Biochemist: This site on a lipocalin-like domain-containing protein from Bacteroidaceae mixes acidic side chains, histidines and exposed strand backbone, with a helical lysine close to a glutamate. How does an antibody Fv complement such a polar, unevenly charged surface?

The target sequence is: MKLFTYTLILLYFYIFSSCKGDSSNSAPFDGVFVTESGIKFELKEDSTTLILFDDTLNYEGVWSIHHTNESEYANIEFAGKPDYYYLKDKKIYRSKREMESDWMGTKIQYLN

The starting Fv is: VH: QVQLVQSGAEVKKPGASVKVSCKASGYNIKKAFYHWVRQAPGQGLEWMGYILPTSGYIKYNEKFKGKATMTSDTSASTAYMELSSLRSDDTAVYYCARSQLKYNYFDYWGQGTTVTVSS VL: DIVMTQSPSTLSASVGDRVTITCKASQSVDLNLAWYQQKPGKAPKLLISDASKLQSGVPSRFSGSGSGTEFTLTISSLQPDDFATYFCQQYEDFPWTFGQGTKLEIK

Predicted starting complex, target first:
Amino acid sequence: MKLFTYTLILLYFYIFSSCKGDSSNSAPFDGVFVTESGIKFELKEDSTTLILFDDTLNYEGVWSIHHTNESEYANIEFAGKPDYYYLKDKKIYRSKREMESDWMGTKIQYLN
Amino acid sequence: QVQLVQSGAEVKKPGASVKVSCKASGYNIKKAFYHWVRQAPGQGLEWMGYILPTSGYIKYNEKFKGKATMTSDTSASTAYMELSSLRSDDTAVYYCARSQLKYNYFDYWGQGTTVTVSS
Amino acid sequence: DIVMTQSPSTLSASVGDRVTITCKASQSVDLNLAWYQQKPGKAPKLLISDASKLQSGVPSRFSGSGSGTEFTLTISSLQPDDFATYFCQQYEDFPWTFGQGTKLEIK
Repeated sequence: MKLFTYTLILLYFYIFSSCKGDSSNSAPFDGVFVTESGIKFELKEDSTTLILFDDTLNYEGVWSIHHTNESEYANIEFAGKPDYYYLKDKKIYRSKREMESDWMGTKIQYLN
Repeated sequence: QVQLVQSGAEVKKPGASVKVSCKASGYNIKKAFYHWVRQAPGQGLEWMGYILPTSGYIKYNEKFKGKATMTSDTSASTAYMELSSLRSDDTAVYYCARSQLKYNYFDYWGQGTTVTVSS
Repeated sequence: DIVMTQSPSTLSASVGDRVTITCKASQSVDLNLAWYQQKPGKAPKLLISDASKLQSGVPSRFSGSGSGTEFTLTISSLQPDDFATYFCQQYEDFPWTFGQGTKLEIK
């Protein structure tokens, strides 16, 4: 419950800072977004993440910028487990291989 | 100037523990990741894990889970690593290293702390 | 774990020589690779990040190239200060791992 309350305060702040619809919407990764299935992610400026599955289940982690030959992606750690999310081109993937082949990606929408 | 200064050399017997400190200066300790890297005599470098002081998030290399405990004290601008149940093969130089937020390579390193475990 | 293998393990060269050190990954690390220089008794120093991005204050005779599984560090004209051990490091997937090192010695 404490983590949920903390998330709401930070979510409100980031929503105001992410209001422009230009190249910054597609490039920086920082911010709050929701997947088509309703999972919320917060990628914070301090490299921390919060993943909110519903009102009662959330996970804390970190994220970092990784590079391919032609693009950047965010590597999102999940509660210190070997499970990772990969964020590229407004889609989130469950494995590096799926990201590389653009297969099984879930579309995301940054919140205004 | 960004600088990481580590505690001095330690000589320990098997079974003891040791706590190595890494004091940061020239920047806000909450604005970086702190990594620990070991170098056994005549060998290469092994990444042991990191701590992010801003949130307390810690990630260990599985090889060192249970052996190493990483902590930080933001008011003292210091990161710590404690090694428990020391064995002779824990003899190494232990480095702290910094990576900037969002990045995973080490732009500043401490001078290293030699830990010697003699039977 | 991603295994990083450097070659050669030891390299003898003279001041003024062009030197190439190779780092091979057991699986693709894309561009998520750094190079470090370490002198005896000293901590490593970052030279290159993201395979080819030269760090501030590092001489331009150092360059990096490669992607995926094969990477090179090149010193275009060796200086006396360049005799050291060089390490690559991948940051594609945990645990992050280093190559075993390449010792560059004066001929």

Structural biologist: Every structure and binding effect here is a computed prediction, not a measurement. Numbering runs sequentially along each chain, without an antibody scheme. Binder residues carry VH or VL, and residues with neither label are the target's. Each design is built on and compared with the baseline, the best so far.

Biochemist: What does VL p.Tyr91His do?

Structural biologist: It is expected to help, and becomes the baseline. In CDR-L3, the tyrosine's backbone hydrogen-bonds to target His66, which the new histidine only grazes. The benefit may be indirect: VH Lys59 gains a salt bridge to Glu77, while VL Asp30 and VL Glu92 gain hydrogen bonds to Tyr73 and His66, respectively.

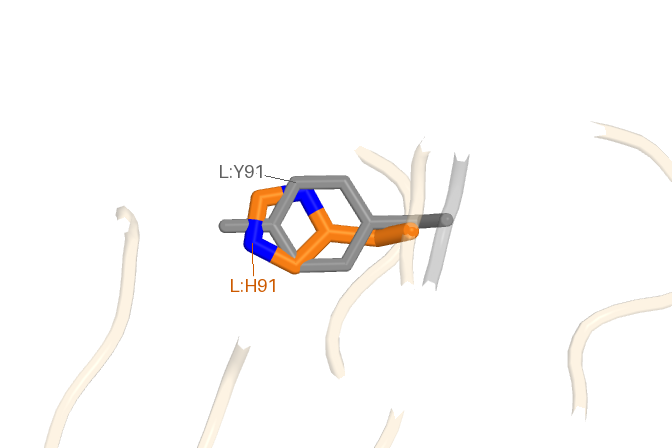
VL p.Tyr91His, old side chain gray and new orange, with no target residue (blue in other close-ups) near enough to draw. These views use one predicted model apiece and draw its polar contacts as dashes; only those that persist from model to model count as bonds in the text.

Biochemist: And VH p.Leu101Lys, in CDR-H3?

Structural biologist: That design is inferior by the score, so leucine stays. Leucine rests against target Asp46 and Ser47. Lysine keeps only Asp46, forming no salt bridge despite the opposite charge, and VH Thr54 loses its own Asp46 contact. Reduced packing is the likely cost.

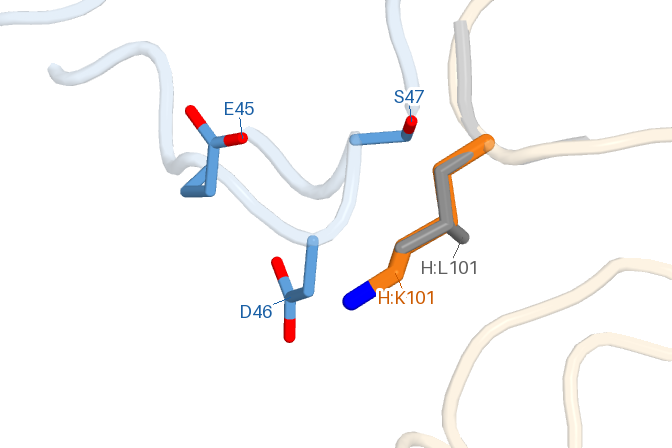
VH p.Leu101Lys beside target Glu45, Asp46 and Ser47.

Biochemist: What about VH p.Leu101Val?

Structural biologist: It is predicted to be tolerated, about level with the baseline, which keeps leucine. Valine touches both Asp46 and Ser47, suggesting that a shorter aliphatic side chain can do the same job.

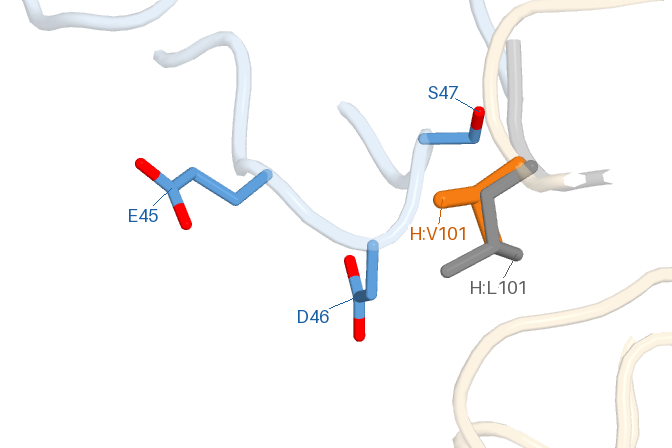
VH p.Leu101Val beside target Glu45, Asp46 and Ser47.

Biochemist: How does VH p.Tyr50Leu + p.Tyr57Asn fare in CDR-H2?

Structural biologist: The pair is expected to hurt and is dropped. VH Tyr57 lies against Gly61 and Val62 and hydrogen-bonds to Glu77; asparagine retains only Val62. VH Tyr50 brushes Val62 and Glu77, while leucine makes no lasting contact. VL Glu92 gains a backbone hydrogen bond to Asn75, apparently too little to offset the shorter side chains.

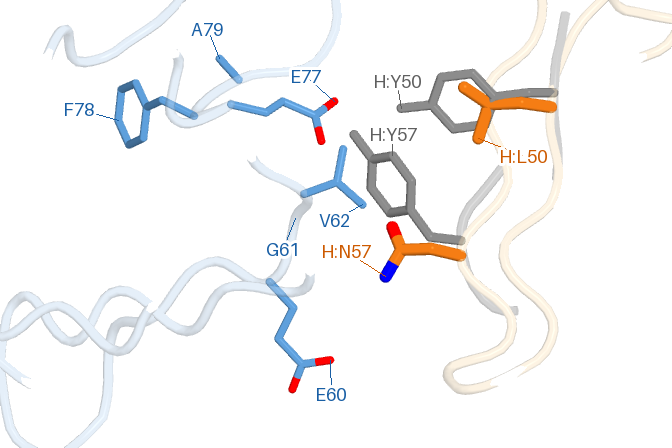
VH p.Tyr50Leu + p.Tyr57Asn near target Gly61, Val62 and Glu77.

Biochemist: Take VH p.Phe33Glu + VH p.Tyr57Gln + VL p.Leu31Phe + VL p.Glu92Ser.

Structural biologist: This is predicted to be severely damaging, and the baseline stands. The original residues span the site: VH Phe33 and VH Tyr57 meet Val62, VL Leu31 covers His67 through Asn69, and VL Glu92 pairs with Lys96. The mutant cannot be placed reliably on the target, so its contacts offer no explanation.

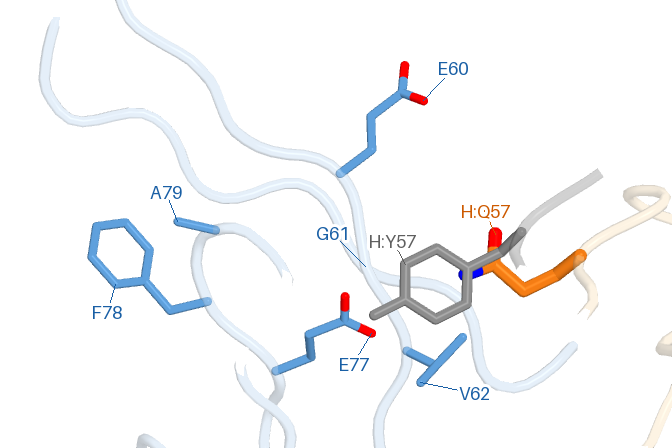
VH p.Tyr57Gln with target Gly61, Val62 and Glu77.

Biochemist: What follows from VL p.Asn32Pro, in CDR-L1?

Structural biologist: It is predicted to destabilize the complex greatly and is discarded. Both residues contact His66, but proline cannot reproduce asparagine's hydrogen bond to the His67 backbone. VL Leu31 also loses its backbone bond to His67, and VL Asp30 its bond to Tyr73. Proline's ring probably distorts the loop.

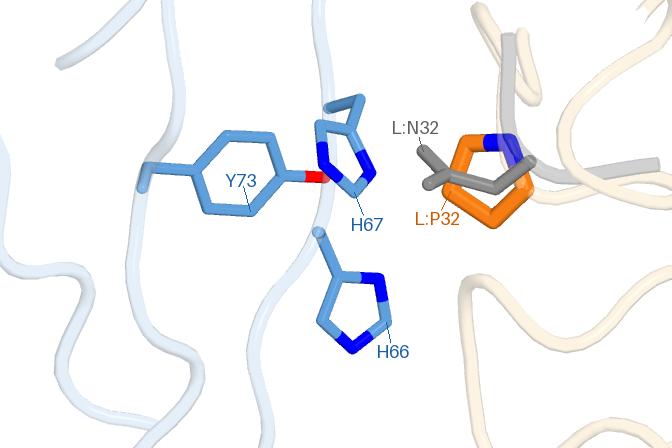
VL p.Asn32Pro with target His66, His67 and Tyr73.

Biochemist: And VL p.Val29Glu + p.Leu31Tyr, in the same loop?

Structural biologist: By the score it is inferior, so neither is kept. VL position 29 only skims Lys96 either way. Tyrosine preserves leucine's contacts and adds a hydrogen bond to Asn69, but framework VL Ser67 loses its bond there, and VL Asp30 its bond to Tyr73. The new bond may simply displace an existing one.

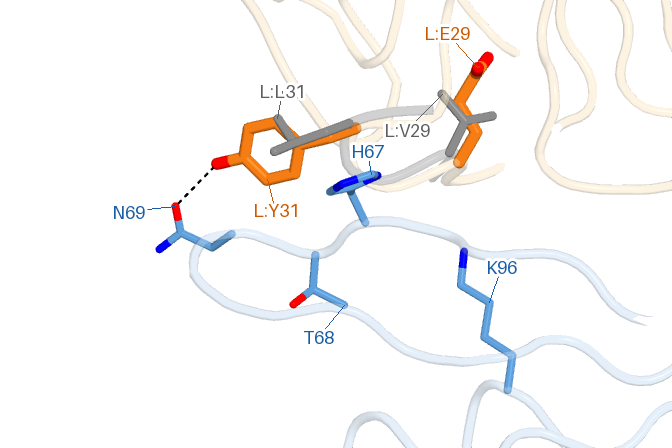
VL p.Val29Glu + p.Leu31Tyr with target His67, Thr68, Asn69 and Lys96.

Biochemist: What of VH p.Phe33Val + VH p.Leu52Phe + VH p.Ser55Met + VL p.Ser28Gly?

Structural biologist: The combination is expected to hurt badly and is set aside. In the baseline, VH Phe33 sits against Ser47 and Val62, VH Leu52 and VH Ser55 lightly touch Thr48, and the VL Ser28 backbone hydrogen-bonds to Lys96. Larger CDR-H2 residues might crowd the surface, but without a dependable model of this complex that is conjecture.

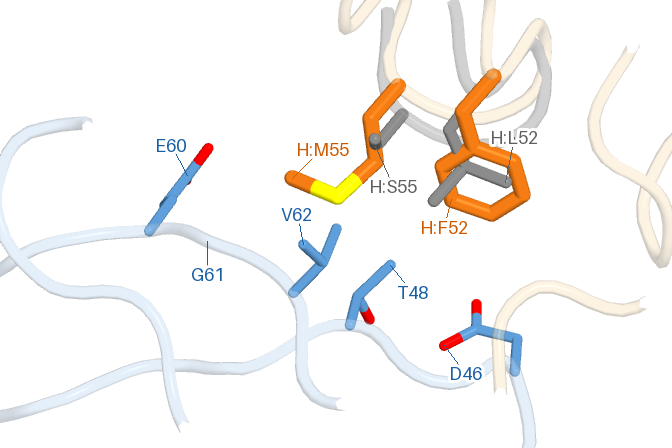
VH p.Leu52Phe + p.Ser55Met near target Asp46, Thr48 and Val62.

Biochemist: Consider VH p.Phe33Leu + VH p.Lys102Ile + VH p.Tyr103Phe + VL p.Phe94Arg.

Structural biologist: It is far inferior by the score and is not retained. Isoleucine keeps the backbone bonds of VH Lys102 but forfeits its salt bridges to target Asp30 and Glu45. VH position 33 lets go of Ser47 and Val62, and VH position 103 of Ile65. VL Arg94 trades a faint Tyr84 contact for a Glu77 salt bridge. Losing the lysine's charge plausibly matters, though its share is not isolated.

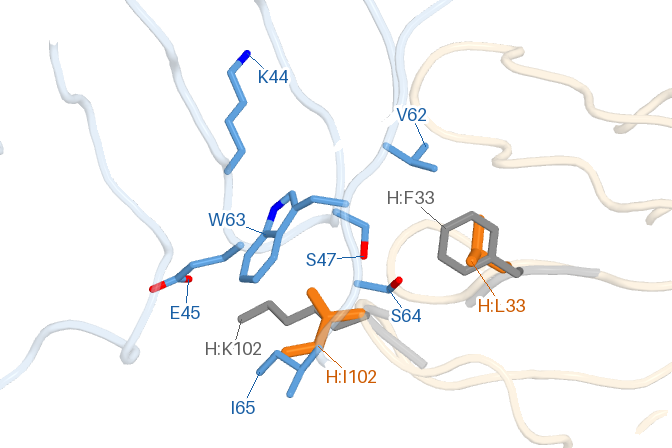
VH p.Phe33Leu + p.Lys102Ile with target Glu45, Ser47, Val62, Trp63 and Ile65.

Biochemist: What happens with VH p.Phe33Ser + VL p.Asp30Met?

Structural biologist: The pair is predicted to stabilize the complex, and both enter the baseline. VL Asp30 bonds to Tyr73 and Lys96 but sits near the like-charged Glu100. Methionine packs against all three and keeps the Thr68 contact, perhaps relieving repulsion. VL Asn32 also gains a hydrogen bond to Tyr73. In CDR-H1, serine gives up phenylalanine's contacts with Ser47 and Val62, so these seem dispensable here. Neither mutation can be credited alone.

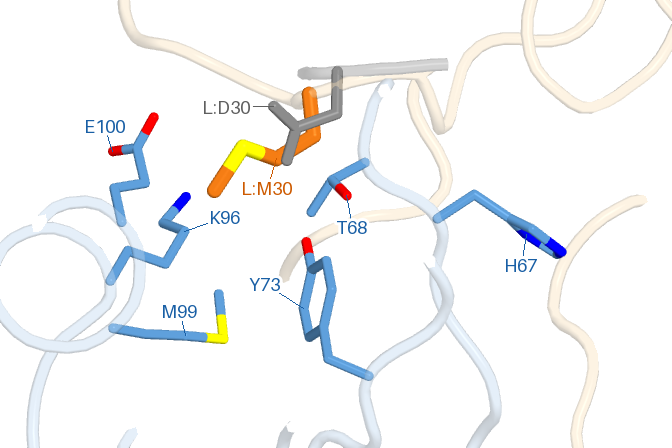
VL p.Asp30Met among target Thr68, Tyr73, Lys96 and Glu100.

Biochemist: And VL p.Glu92Leu, in CDR-L3?

Structural biologist: It is predicted to be highly damaging, so glutamate remains. Its carboxylate forms a salt bridge with Lys96, alongside hydrogen bonds to His66 and Tyr73. Leucine merely leans on His66 and Lys96, and VL Asn32 loses its Tyr73 bond. Hydrophobic contact seems a poor substitute for this polar network.

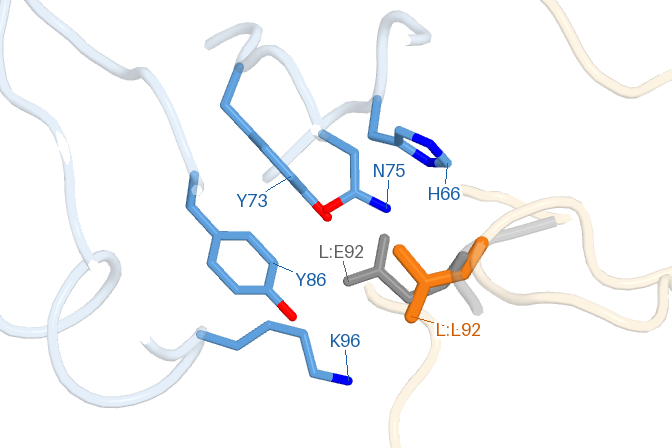
VL p.Glu92Leu with target His66, Tyr73, Asn75 and Lys96.

Biochemist: How about VL p.Met30Asp + p.Leu31Gly?

Structural biologist: That is expected to hurt greatly, leaving the baseline unchanged. Aspartate recovers the Lys96 salt bridge and Tyr73 bond, but again approaches Glu100. Glycine keeps the backbone bond to His67 while losing leucine's packing along His67, Thr68 and Asn69. Repulsion, lost packing and a looser loop could all contribute.

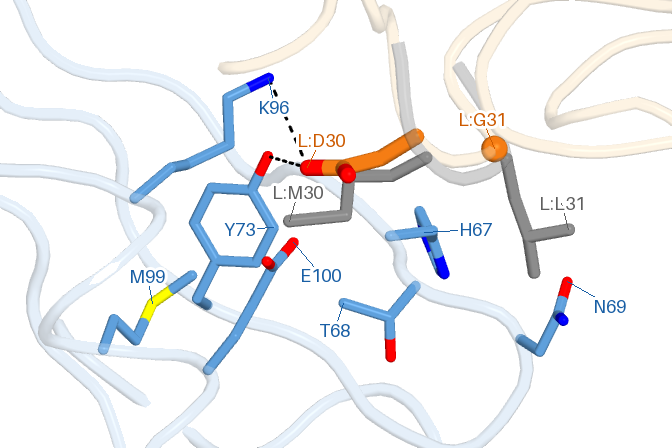
VL p.Met30Asp + p.Leu31Gly with target His67, Asn69, Tyr73, Lys96 and Glu100.

Biochemist: What about VH p.Gln100Lys + VL p.Leu31Ala + VL p.Asp93Thr + VL p.Trp96Leu?

Structural biologist: This design is predicted to be advantageous, and all four carry forward. Alanine retains leucine's backbone bond and its packing from His67 to Asn69, so a methyl group may suffice. VL Thr93 exchanges aspartate's Lys96 salt bridge for contact with Tyr84, and VL Met30 slips off Thr68. VH position 100 and VL position 96 have no persistent target contact before or after. The contacts do not reveal the source of the gain.

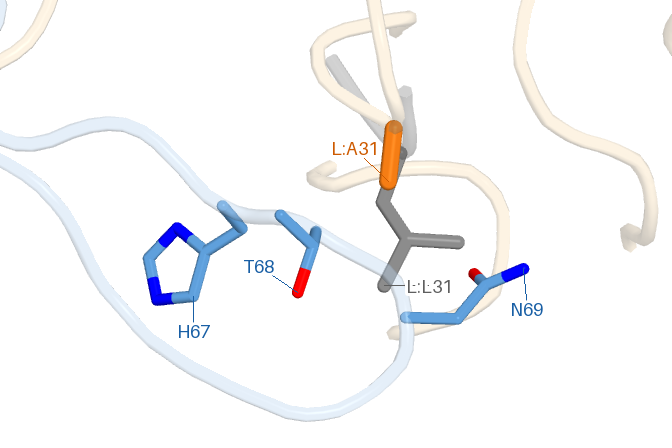
VL p.Leu31Ala beside target His67, Thr68 and Asn69.

Biochemist: And VH p.Tyr50Glu + p.Asn104Leu?

Structural biologist: The pair is predicted to destabilize the complex and is left out. Glutamate loses tyrosine's glancing contact with Val62. In CDR-H3, leucine touches Ser64 but cannot hydrogen-bond to it as asparagine does. Leaving that serine without its partner may be costly, even though VL His91 gains a backbone bond to His66.

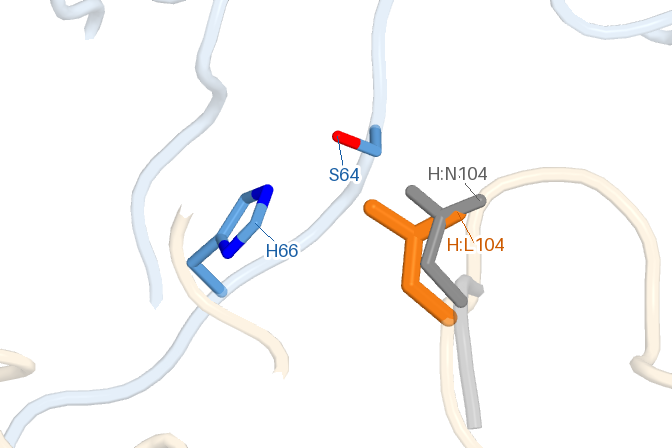
VH p.Asn104Leu with target Ser64 and His66.

Biochemist: What does VL p.Met30Arg give?

Structural biologist: A design that is much inferior by the score, so methionine stays. Arginine forms a salt bridge with Glu100, but brings positive charge close to Lys96 and loses methionine's Tyr73 contact. Hydrogen bonds from VL Ser28 to Lys96 and from VL Glu92 to His66 and Asn75 disappear too. Either charge at this position meets a like charge, which may explain why a neutral residue suits it.

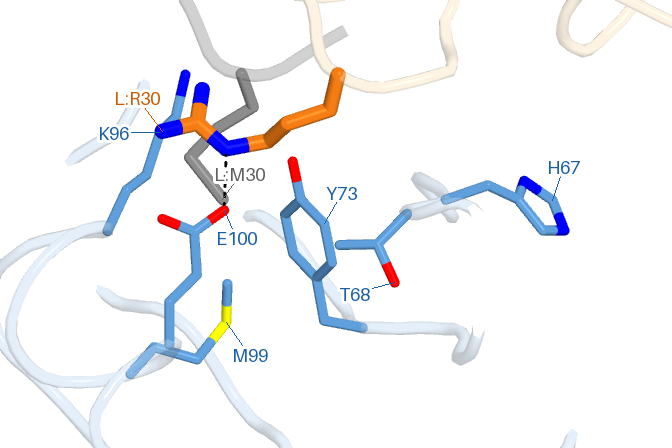
VL p.Met30Arg among target Thr68, Tyr73, Lys96 and Glu100.

Biochemist: How does VH p.Lys102Thr + VL p.His91Tyr compare?

Structural biologist: It is predicted to be strongly damaging, and neither is adopted. Threonine keeps the backbone pairing with Ile65 but loses the salt bridge to target Asp30, the Glu45 contact and the backbone bond to Ser47. VL position 91 scarcely reaches His66 with either residue. The contacts point to the lysine, but undoing the earlier histidine mutation may also contribute.

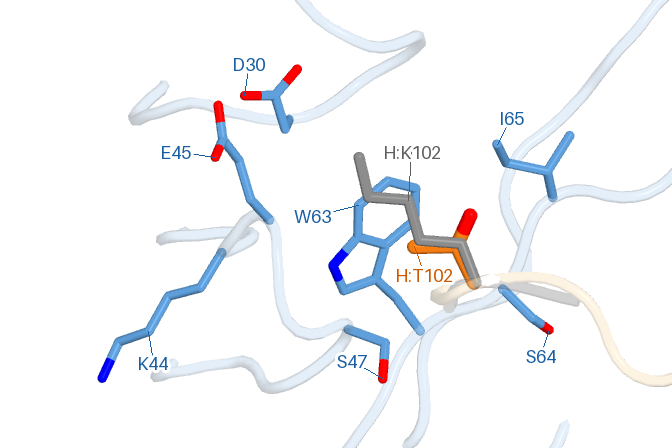
VH p.Lys102Thr with target Asp30, Glu45, Ser47, Trp63 and Ile65.

Biochemist: And VL p.Asn32Asp?

Structural biologist: It is expected to hurt, so asparagine is retained. Aspartate keeps the bonds to Tyr73 and the His67 backbone and adds one to His66. However, VL Glu92 loses its His66 bond, and VL Ala31 its Asn69 contact. The two carboxylates may compete for one histidine.

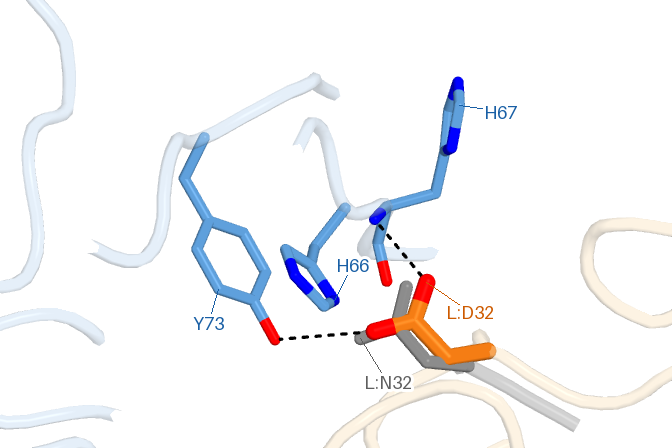
VL p.Asn32Asp with target His66, His67 and Tyr73.

Biochemist: Which design is best overall?

Structural biologist: The one carrying VH p.Phe33Ser + p.Gln100Lys and VL p.Asp30Met + p.Leu31Ala + p.Tyr91His + p.Asp93Thr + p.Trp96Leu. It is far superior to the start by the computed score, with a confidently predicted interface.

Its sequence is: VH: QVQLVQSGAEVKKPGASVKVSCKASGYNIKKASYHWVRQAPGQGLEWMGYILPTSGYIKYNEKFKGKATMTSDTSASTAYMELSSLRSDDTAVYYCARSKLKYNYFDYWGQGTTVTVSS VL: DIVMTQSPSTLSASVGDRVTITCKASQSVMANLAWYQQKPGKAPKLLISDASKLQSGVPSRFSGSGSGTEFTLTISSLQPDDFATYFCQQHETFPLTFGQGTKLEIK

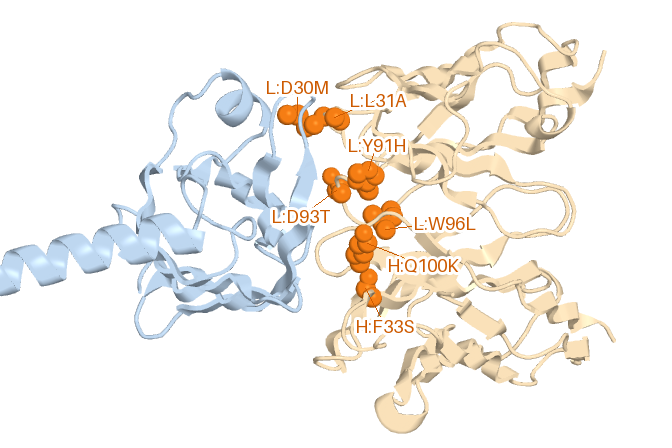
The whole final complex, target pale blue and binder pale orange, with side chains that differ from the start as orange spheres.

Biochemist: So what does this target want from a binder?

Structural biologist: The predictions favor backbone pairing from VH position 102 to Ile65 and from VL position 31 to His67, surrounded by matched polar groups. These are VH Lys102 facing target Asp30, VL Glu92 joining His66, Tyr73 and Lys96, and neutral VL Asn32 bonding to His67. VH Lys59 pairs with Glu77, and histidine is preferred to tyrosine at VL 91. Leucine or valine suits VH 101.

With less certainty, because the mutations come in groups, they favor methionine at VL 30 against Lys96 and Glu100, alanine at VL 31, tyrosine at VH 57 against Val62, and asparagine at VH 104 for Ser64. They disfavor charge at VL 30, proline or aspartate at VL 32, lysine at VH 101, and probably glycine or aromatics at VL 31. Above all, they argue against giving up VL Glu92 or VH Lys102, and against adding a polar contact that disrupts its neighbours' bonds.